User: A histidine sits on a helix in the site I want an antibody Fv to bind, on the putative Se/S carrier protein-like domain-containing protein from Clostridium.

Target: MKEYYIIIFKNTHDVINGEKFLKEKGVKVNVMPTPALITQSCGISIKIDSEYIDMVKKFVEQDQLVVKNIYRRNDRGYTQL

Starting Fv: VH: EVQLVQSGAEVKKPGSSVKVSCKASGGTSDPYEVSWVRQAPGQGLEWMGGIIPIYDFINYAQKFQGRVTITADESTSTAYMELSSLRSEDTAVYYCARRVYTPDHDEISWGQGTLVTVSS VL: NFMLTQPHSVSESPGKTVTISCTRSSGSIGDDDVYWYQQRPGSAPTTVIYRNTNRPSGVPDRFSGSIDSSSNSASLTISGLKTEDEADYYCQSDDDERFTWVFGGGTKLTVL

Here is the predicted structure of the unmutated complex.
């Protein structure tokens, strides 16, 4: 499978704001249900392709994007960053 | 100043279904969520389910799972709640509540309520 | 899943201040936003506080909301109490993990 990342948020408000922000920055995003094994988080999350992960990490480091966690998804499963 | 207008009161027999509509005046391009909340006579507020139409993300309270269906028509800014297999204890006022997510805040507006009476 | 507990009723004299509590049974009160609704008899609810502390346009500044992590509760405070404030008040919190709403049982405010 092609590797991708899932951005996990605290709540729905943060998902909606995060989607808007990432789109404004030119990041291709897909809102999806949060995988069942990821608990204590908003029930929806944002999927991005691997080409955007370095940009997204920078946004988080600079406090421009508020996230709870980010997971990498590949053939081996989910890995929290 | 968004106003939510619900469909009129209904009298239903046990075992039948009811479909209540909730239309927002003025529309919005911002993402929104609609919840359905009921209140039996003399009782508190009870959440039934909700929808975020742009994500087609729907959930129901466990108590109503299998009997309630919530839908939305974004072209008419109208949400719907259908409750099937009605019983006398389903007699209540049914409210829609709409949250519009904006950059600065998210306000919740309430519809006027729809009385559904279930009796033989 | 969590519950929100409110006192069944409160009363206070005009001009005084009343506080209505909303205590969360499990998890942290700070994990999910709290909303407050006013409902007069025979009328639909109206929102008086959103996202813990914010007032919608048109709600007087004598209405205020707060969060107390130590008691795991939210509070609605109404200062300068008026007879028209007599109503039922509900707290509500989102459960964002389950995409559900949780309501408190409601508090009847009497202004004597």

How do they meet?

Reply: That histidine is target H13, numbering each chain sequentially, and heavy Y101 and light R51 both touch it. CDR-H2 lies against target I16, E19, V31 and I44, while CDR-L3 reaches neighbouring loops. All structures and mutation effects here come from computer predictions, with nothing measured.

User: What does heavy Y to E at position 55 do?

Reply: Predicted affinity falls. The tyrosine contacts target I16, V31 and I44 and hydrogen-bonds to E19, whereas the glutamate candidate cannot be placed reliably. A carboxylate probably suits neither that nonpolar patch nor its acidic neighbour.

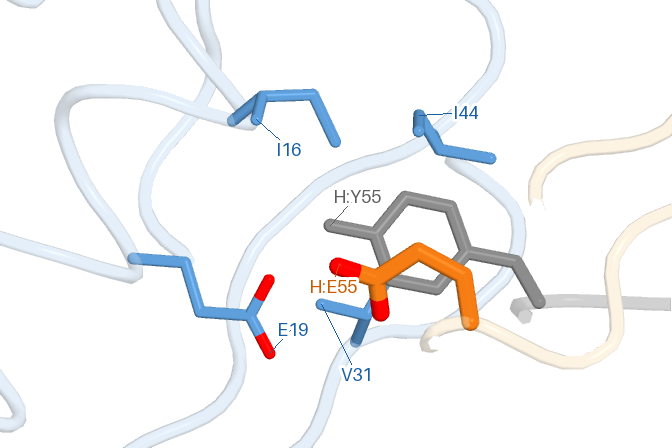
Heavy Y to E at position 55, old side chain gray and new orange, with target I16, E19, V31 and I44 in blue. The close-ups each come from a single predicted structure, whose polar contacts are dashed; only those that persist from model to model count as bonds in the text.

User: And light E to M at position 97?

Reply: It scores level with the parent sequence. This CDR-L3 residue still touches target Q40, but loses the hydrogen bond to its backbone and the contact with T39. A new bond from heavy D106 to target H13 may compensate.

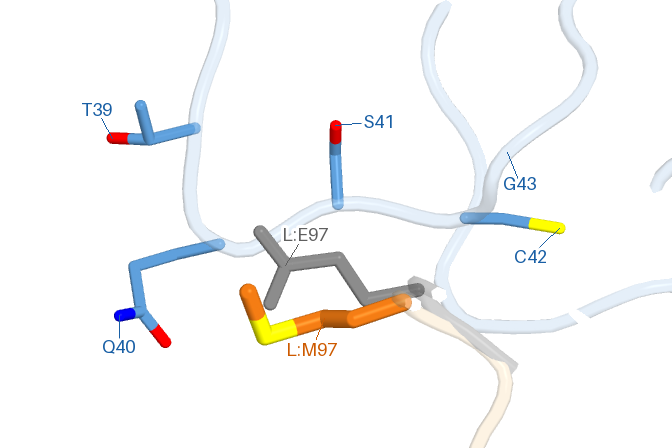
Light E to M at position 97, with target T39 through G43.

User: Heavy P to Y at position 103?

Reply: Predicted affinity holds steady. In CDR-H3, proline grazes target K20, while tyrosine rests against it and hydrogen-bonds to E24. Heavy D106 also bonds to target H13, but light G30 loses its backbone bond to target K10.

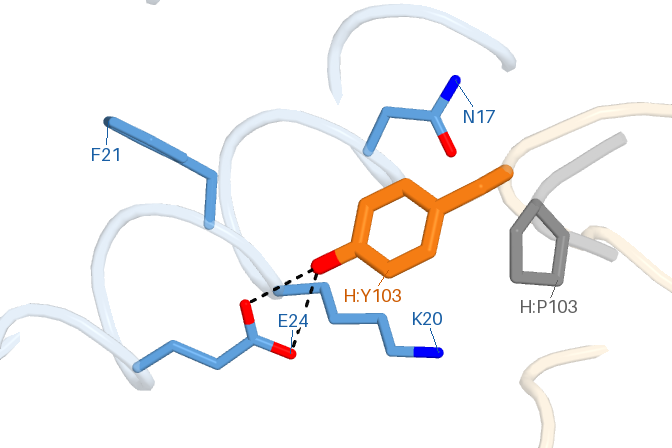
Heavy P to Y at position 103, with target N17, K20, F21 and E24.

User: What about light R to V at position 51?

Reply: There is no clear predicted change. Valine gives up this CDR-L2 arginine's packing and hydrogen bond with target H13, and light-chain contacts with target K10 and T39 go too. Heavy D106 settles against the histidine, perhaps filling in.

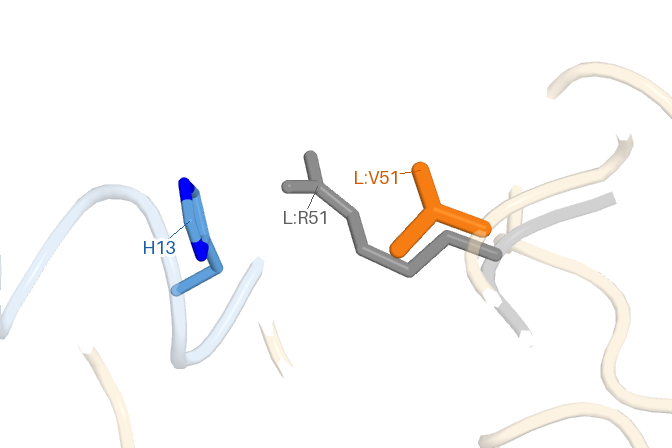
Light R to V at position 51, with target H13.

User: Heavy Y to P at position 101?

Reply: That is a large predicted loss. The tyrosine spans target T12, H13 and I16 on the helix, and with proline no dependable binding mode emerges. Proline likely removes that broad contact and may distort CDR-H3.

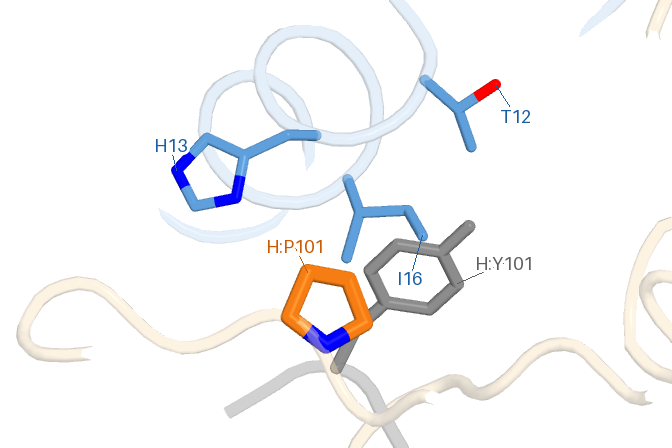
Heavy Y to P at position 101, with target T12, H13 and I16.

User: Light D to I at position 31?

Reply: The candidate scores far below the parent sequence. This CDR-L1 aspartate only brushes target K10, yet isoleucine leaves the modelled complex uncertain. A negative charge near that lysine may matter more than the slight contact suggests.

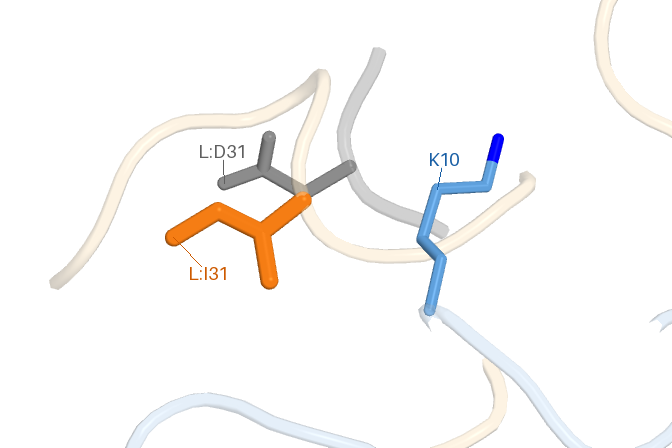
Light D to I at position 31, with target K10.

User: How does heavy F to S at position 57 fare?

Reply: Predicted affinity is about unchanged. Serine drops the ring's contact with target I44, and heavy Y55 stops packing against target E19. Light F99 now meets target C42, G43 and I44, possibly substituting for the missing ring.

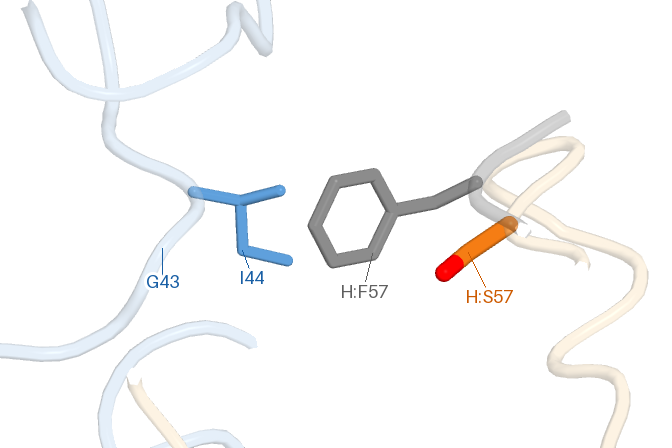
Heavy F to S at position 57, with target G43 and I44.

User: Light F to D at position 99?

Reply: Predicted affinity rises, and this becomes the parent sequence. The phenylalanine has no consistent contact in the starting design, while aspartate touches target C42 and hydrogen-bonds to the G43 backbone. A small acceptor plausibly suits that loop. Light D96 loses its bonds to target T12 and G43, but heavy I52 gains contact with target T12, and light D31 a backbone bond to target K10.

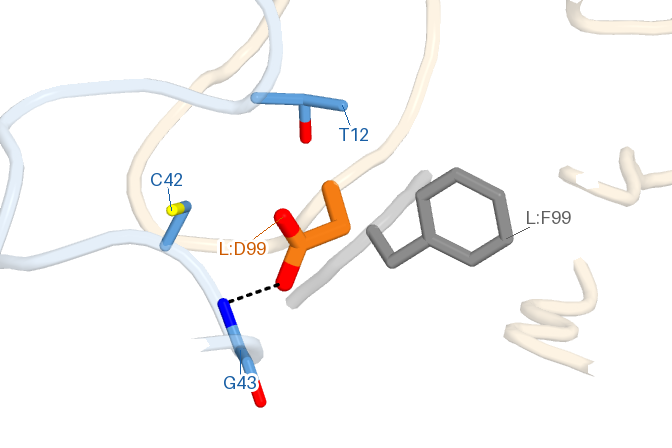
Light F to D at position 99, with target T12, C42 and G43.

User: Heavy Y to F at position 55?

Reply: Predicted affinity falls sharply. The ring still covers target I16, V31 and I44, but the packing and hydrogen bond with E19 are gone. The hydroxyl therefore seems important alongside the ring.

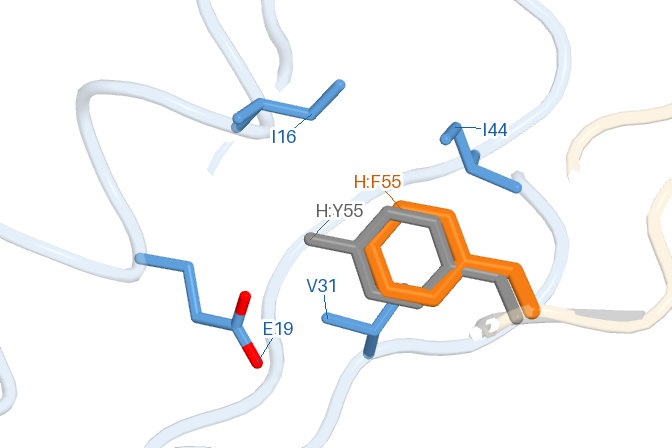
Heavy Y to F at position 55, with target I16, E19, V31 and I44.

User: Light D to E at position 31?

Reply: It roughly ties with the parent sequence. Both acids make the backbone hydrogen bond to target K10. Taken with the isoleucine result, this suggests that charge or polarity counts more than length.

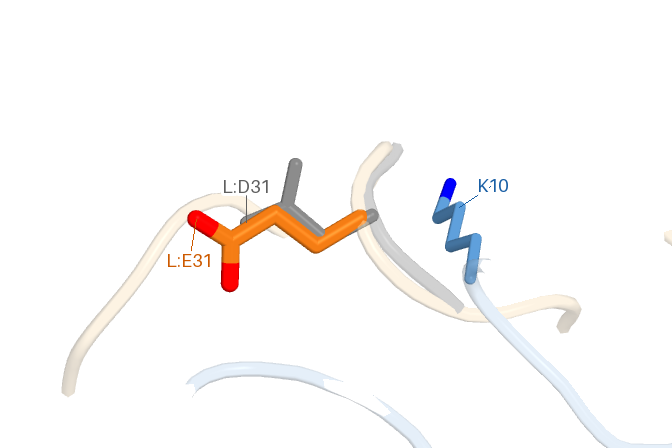
Light D to E at position 31, with target K10.

User: What happens with heavy I to P at position 52?

Reply: A steep predicted loss follows. Isoleucine leans on target T12, and the proline candidate has no trustworthy placement. Proline may bend CDR-H2, which also carries heavy Y55.

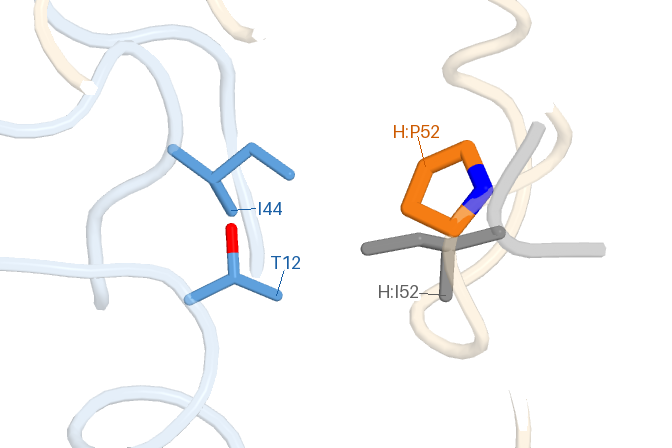
Heavy I to P at position 52, with target T12 and I44.

User: Heavy D to N at position 104?

Reply: Predicted affinity hardly moves. Neither residue keeps in contact with the target, so this CDR-H3 charge appears dispensable.

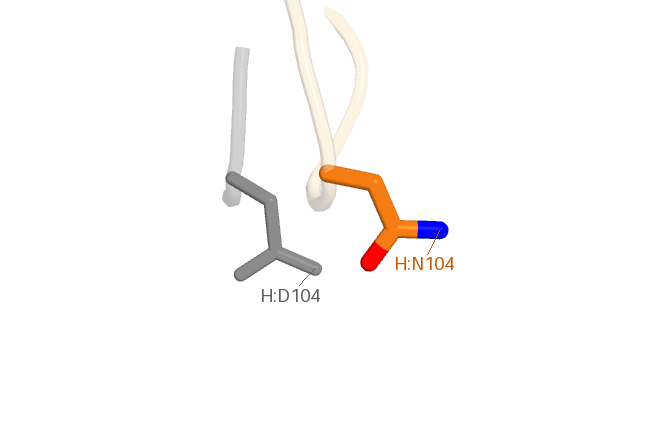
Heavy D to N at position 104, with no target residue near enough to draw.

User: And light D to Y at position 33?

Reply: This is a predicted gain, and the mutation is carried forward. Aspartate makes no lasting contact, but tyrosine lies against target H13, and light Y35 now hydrogen-bonds to that histidine. Enclosing the imidazole more fully may outweigh the lost contact between heavy I52 and target T12.

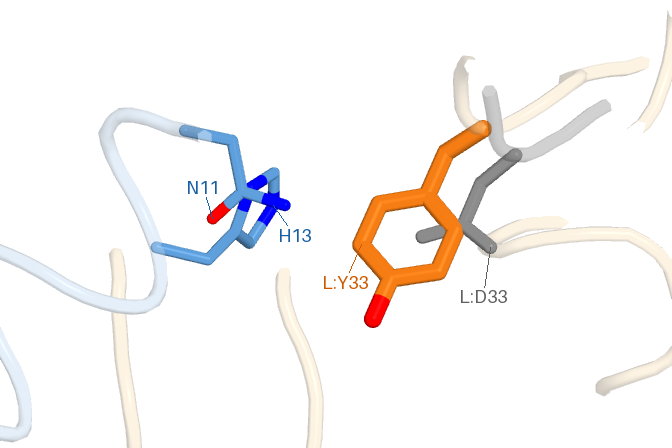
Light D to Y at position 33, with target N11 and H13.

User: Heavy T to K at position 102?

Reply: The candidate scores above the parent sequence and replaces it. Threonine skims target N17, lysine finds no regular partner, and heavy D106 stops packing against target H13. These contacts do not explain the gain.

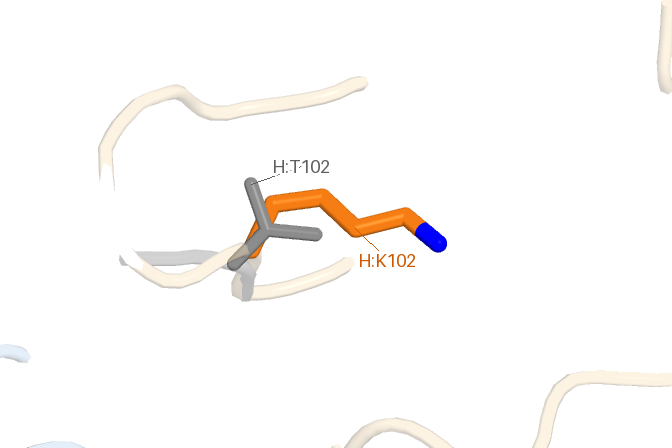
Heavy T to K at position 102, with no target residue near enough to draw.

User: Light Y to H at position 33?

Reply: It scores far below the parent sequence. Both rings touch target H13, so the contacts leave the drop unexplained. Tyrosine's larger ring may simply fit better.

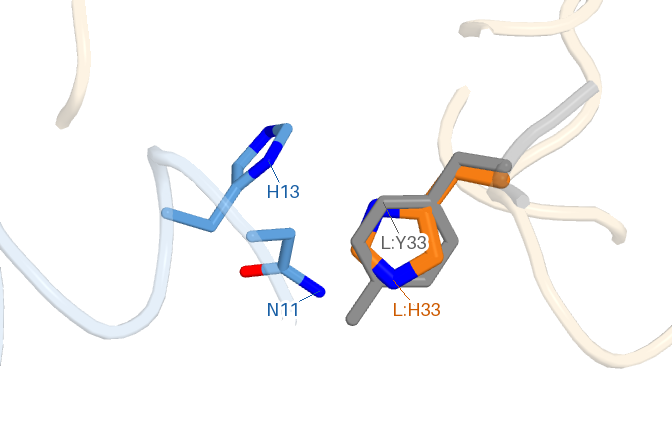
Light Y to H at position 33, with target N11 and H13.

User: Heavy R to L at position 99?

Reply: Predicted affinity falls. Arginine only just reaches target H13, and leucine has no stable contact. The effect may be indirect, through the shape of CDR-H3.

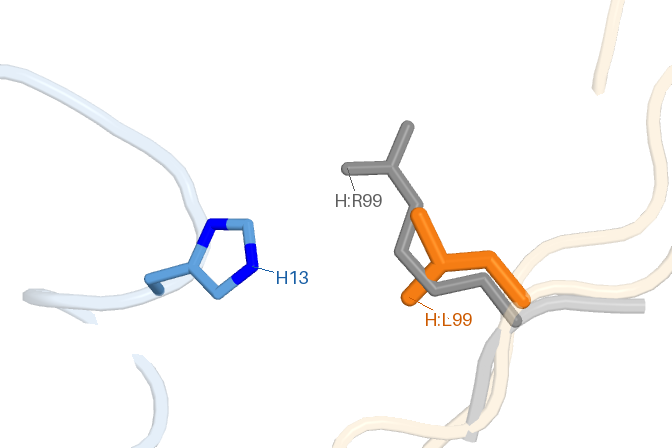
Heavy R to L at position 99, with target H13.

User: Which candidate ranks highest overall?

Reply: The one combining light F to D at position 99, light D to Y at position 33 and heavy T to K at position 102. It scores far above the start, with a confidently predicted interface.

Its sequence: VH: EVQLVQSGAEVKKPGSSVKVSCKASGGTSDPYEVSWVRQAPGQGLEWMGGIIPIYDFINYAQKFQGRVTITADESTSTAYMELSSLRSEDTAVYYCARRVYKPDHDEISWGQGTLVTVSS VL: NFMLTQPHSVSESPGKTVTISCTRSSGSIGDDYVYWYQQRPGSAPTTVIYRNTNRPSGVPDRFSGSIDSSSNSASLTISGLKTEDEADYYCQSDDDERDTWVFGGGTKLTVL

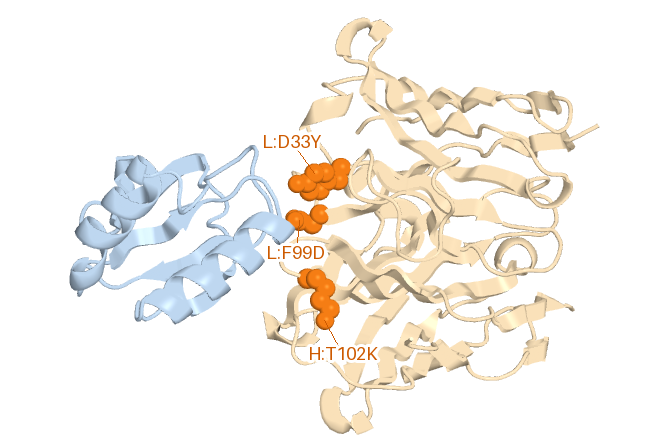
The whole final complex, target pale blue and binder pale orange, with side chains that differ from the start as orange spheres.

User: What does this target want from a binder?

Reply: The predictions favor tyrosines against its helix. Heavy Y55 supplies a ring for target I16, V31 and I44 and a hydroxyl for E19. Heavy Y101 covers target T12, H13 and I16, while light Y33 flanks the histidine, supported by hydrogen bonds from light Y35 and heavy D106.

At the target's loops they favor acids: light D99 for the backbone of target G43, and D or E at light position 31 near target K10. They also prefer heavy K102 and R99, for unclear reasons. Heavy positions 57, 103 and 104 and light positions 51 and 97 tolerate the mutations tried.

They disfavor proline at heavy positions 52 and 101, isoleucine at light position 31, histidine at light position 33, and glutamate or even phenylalanine at heavy position 55.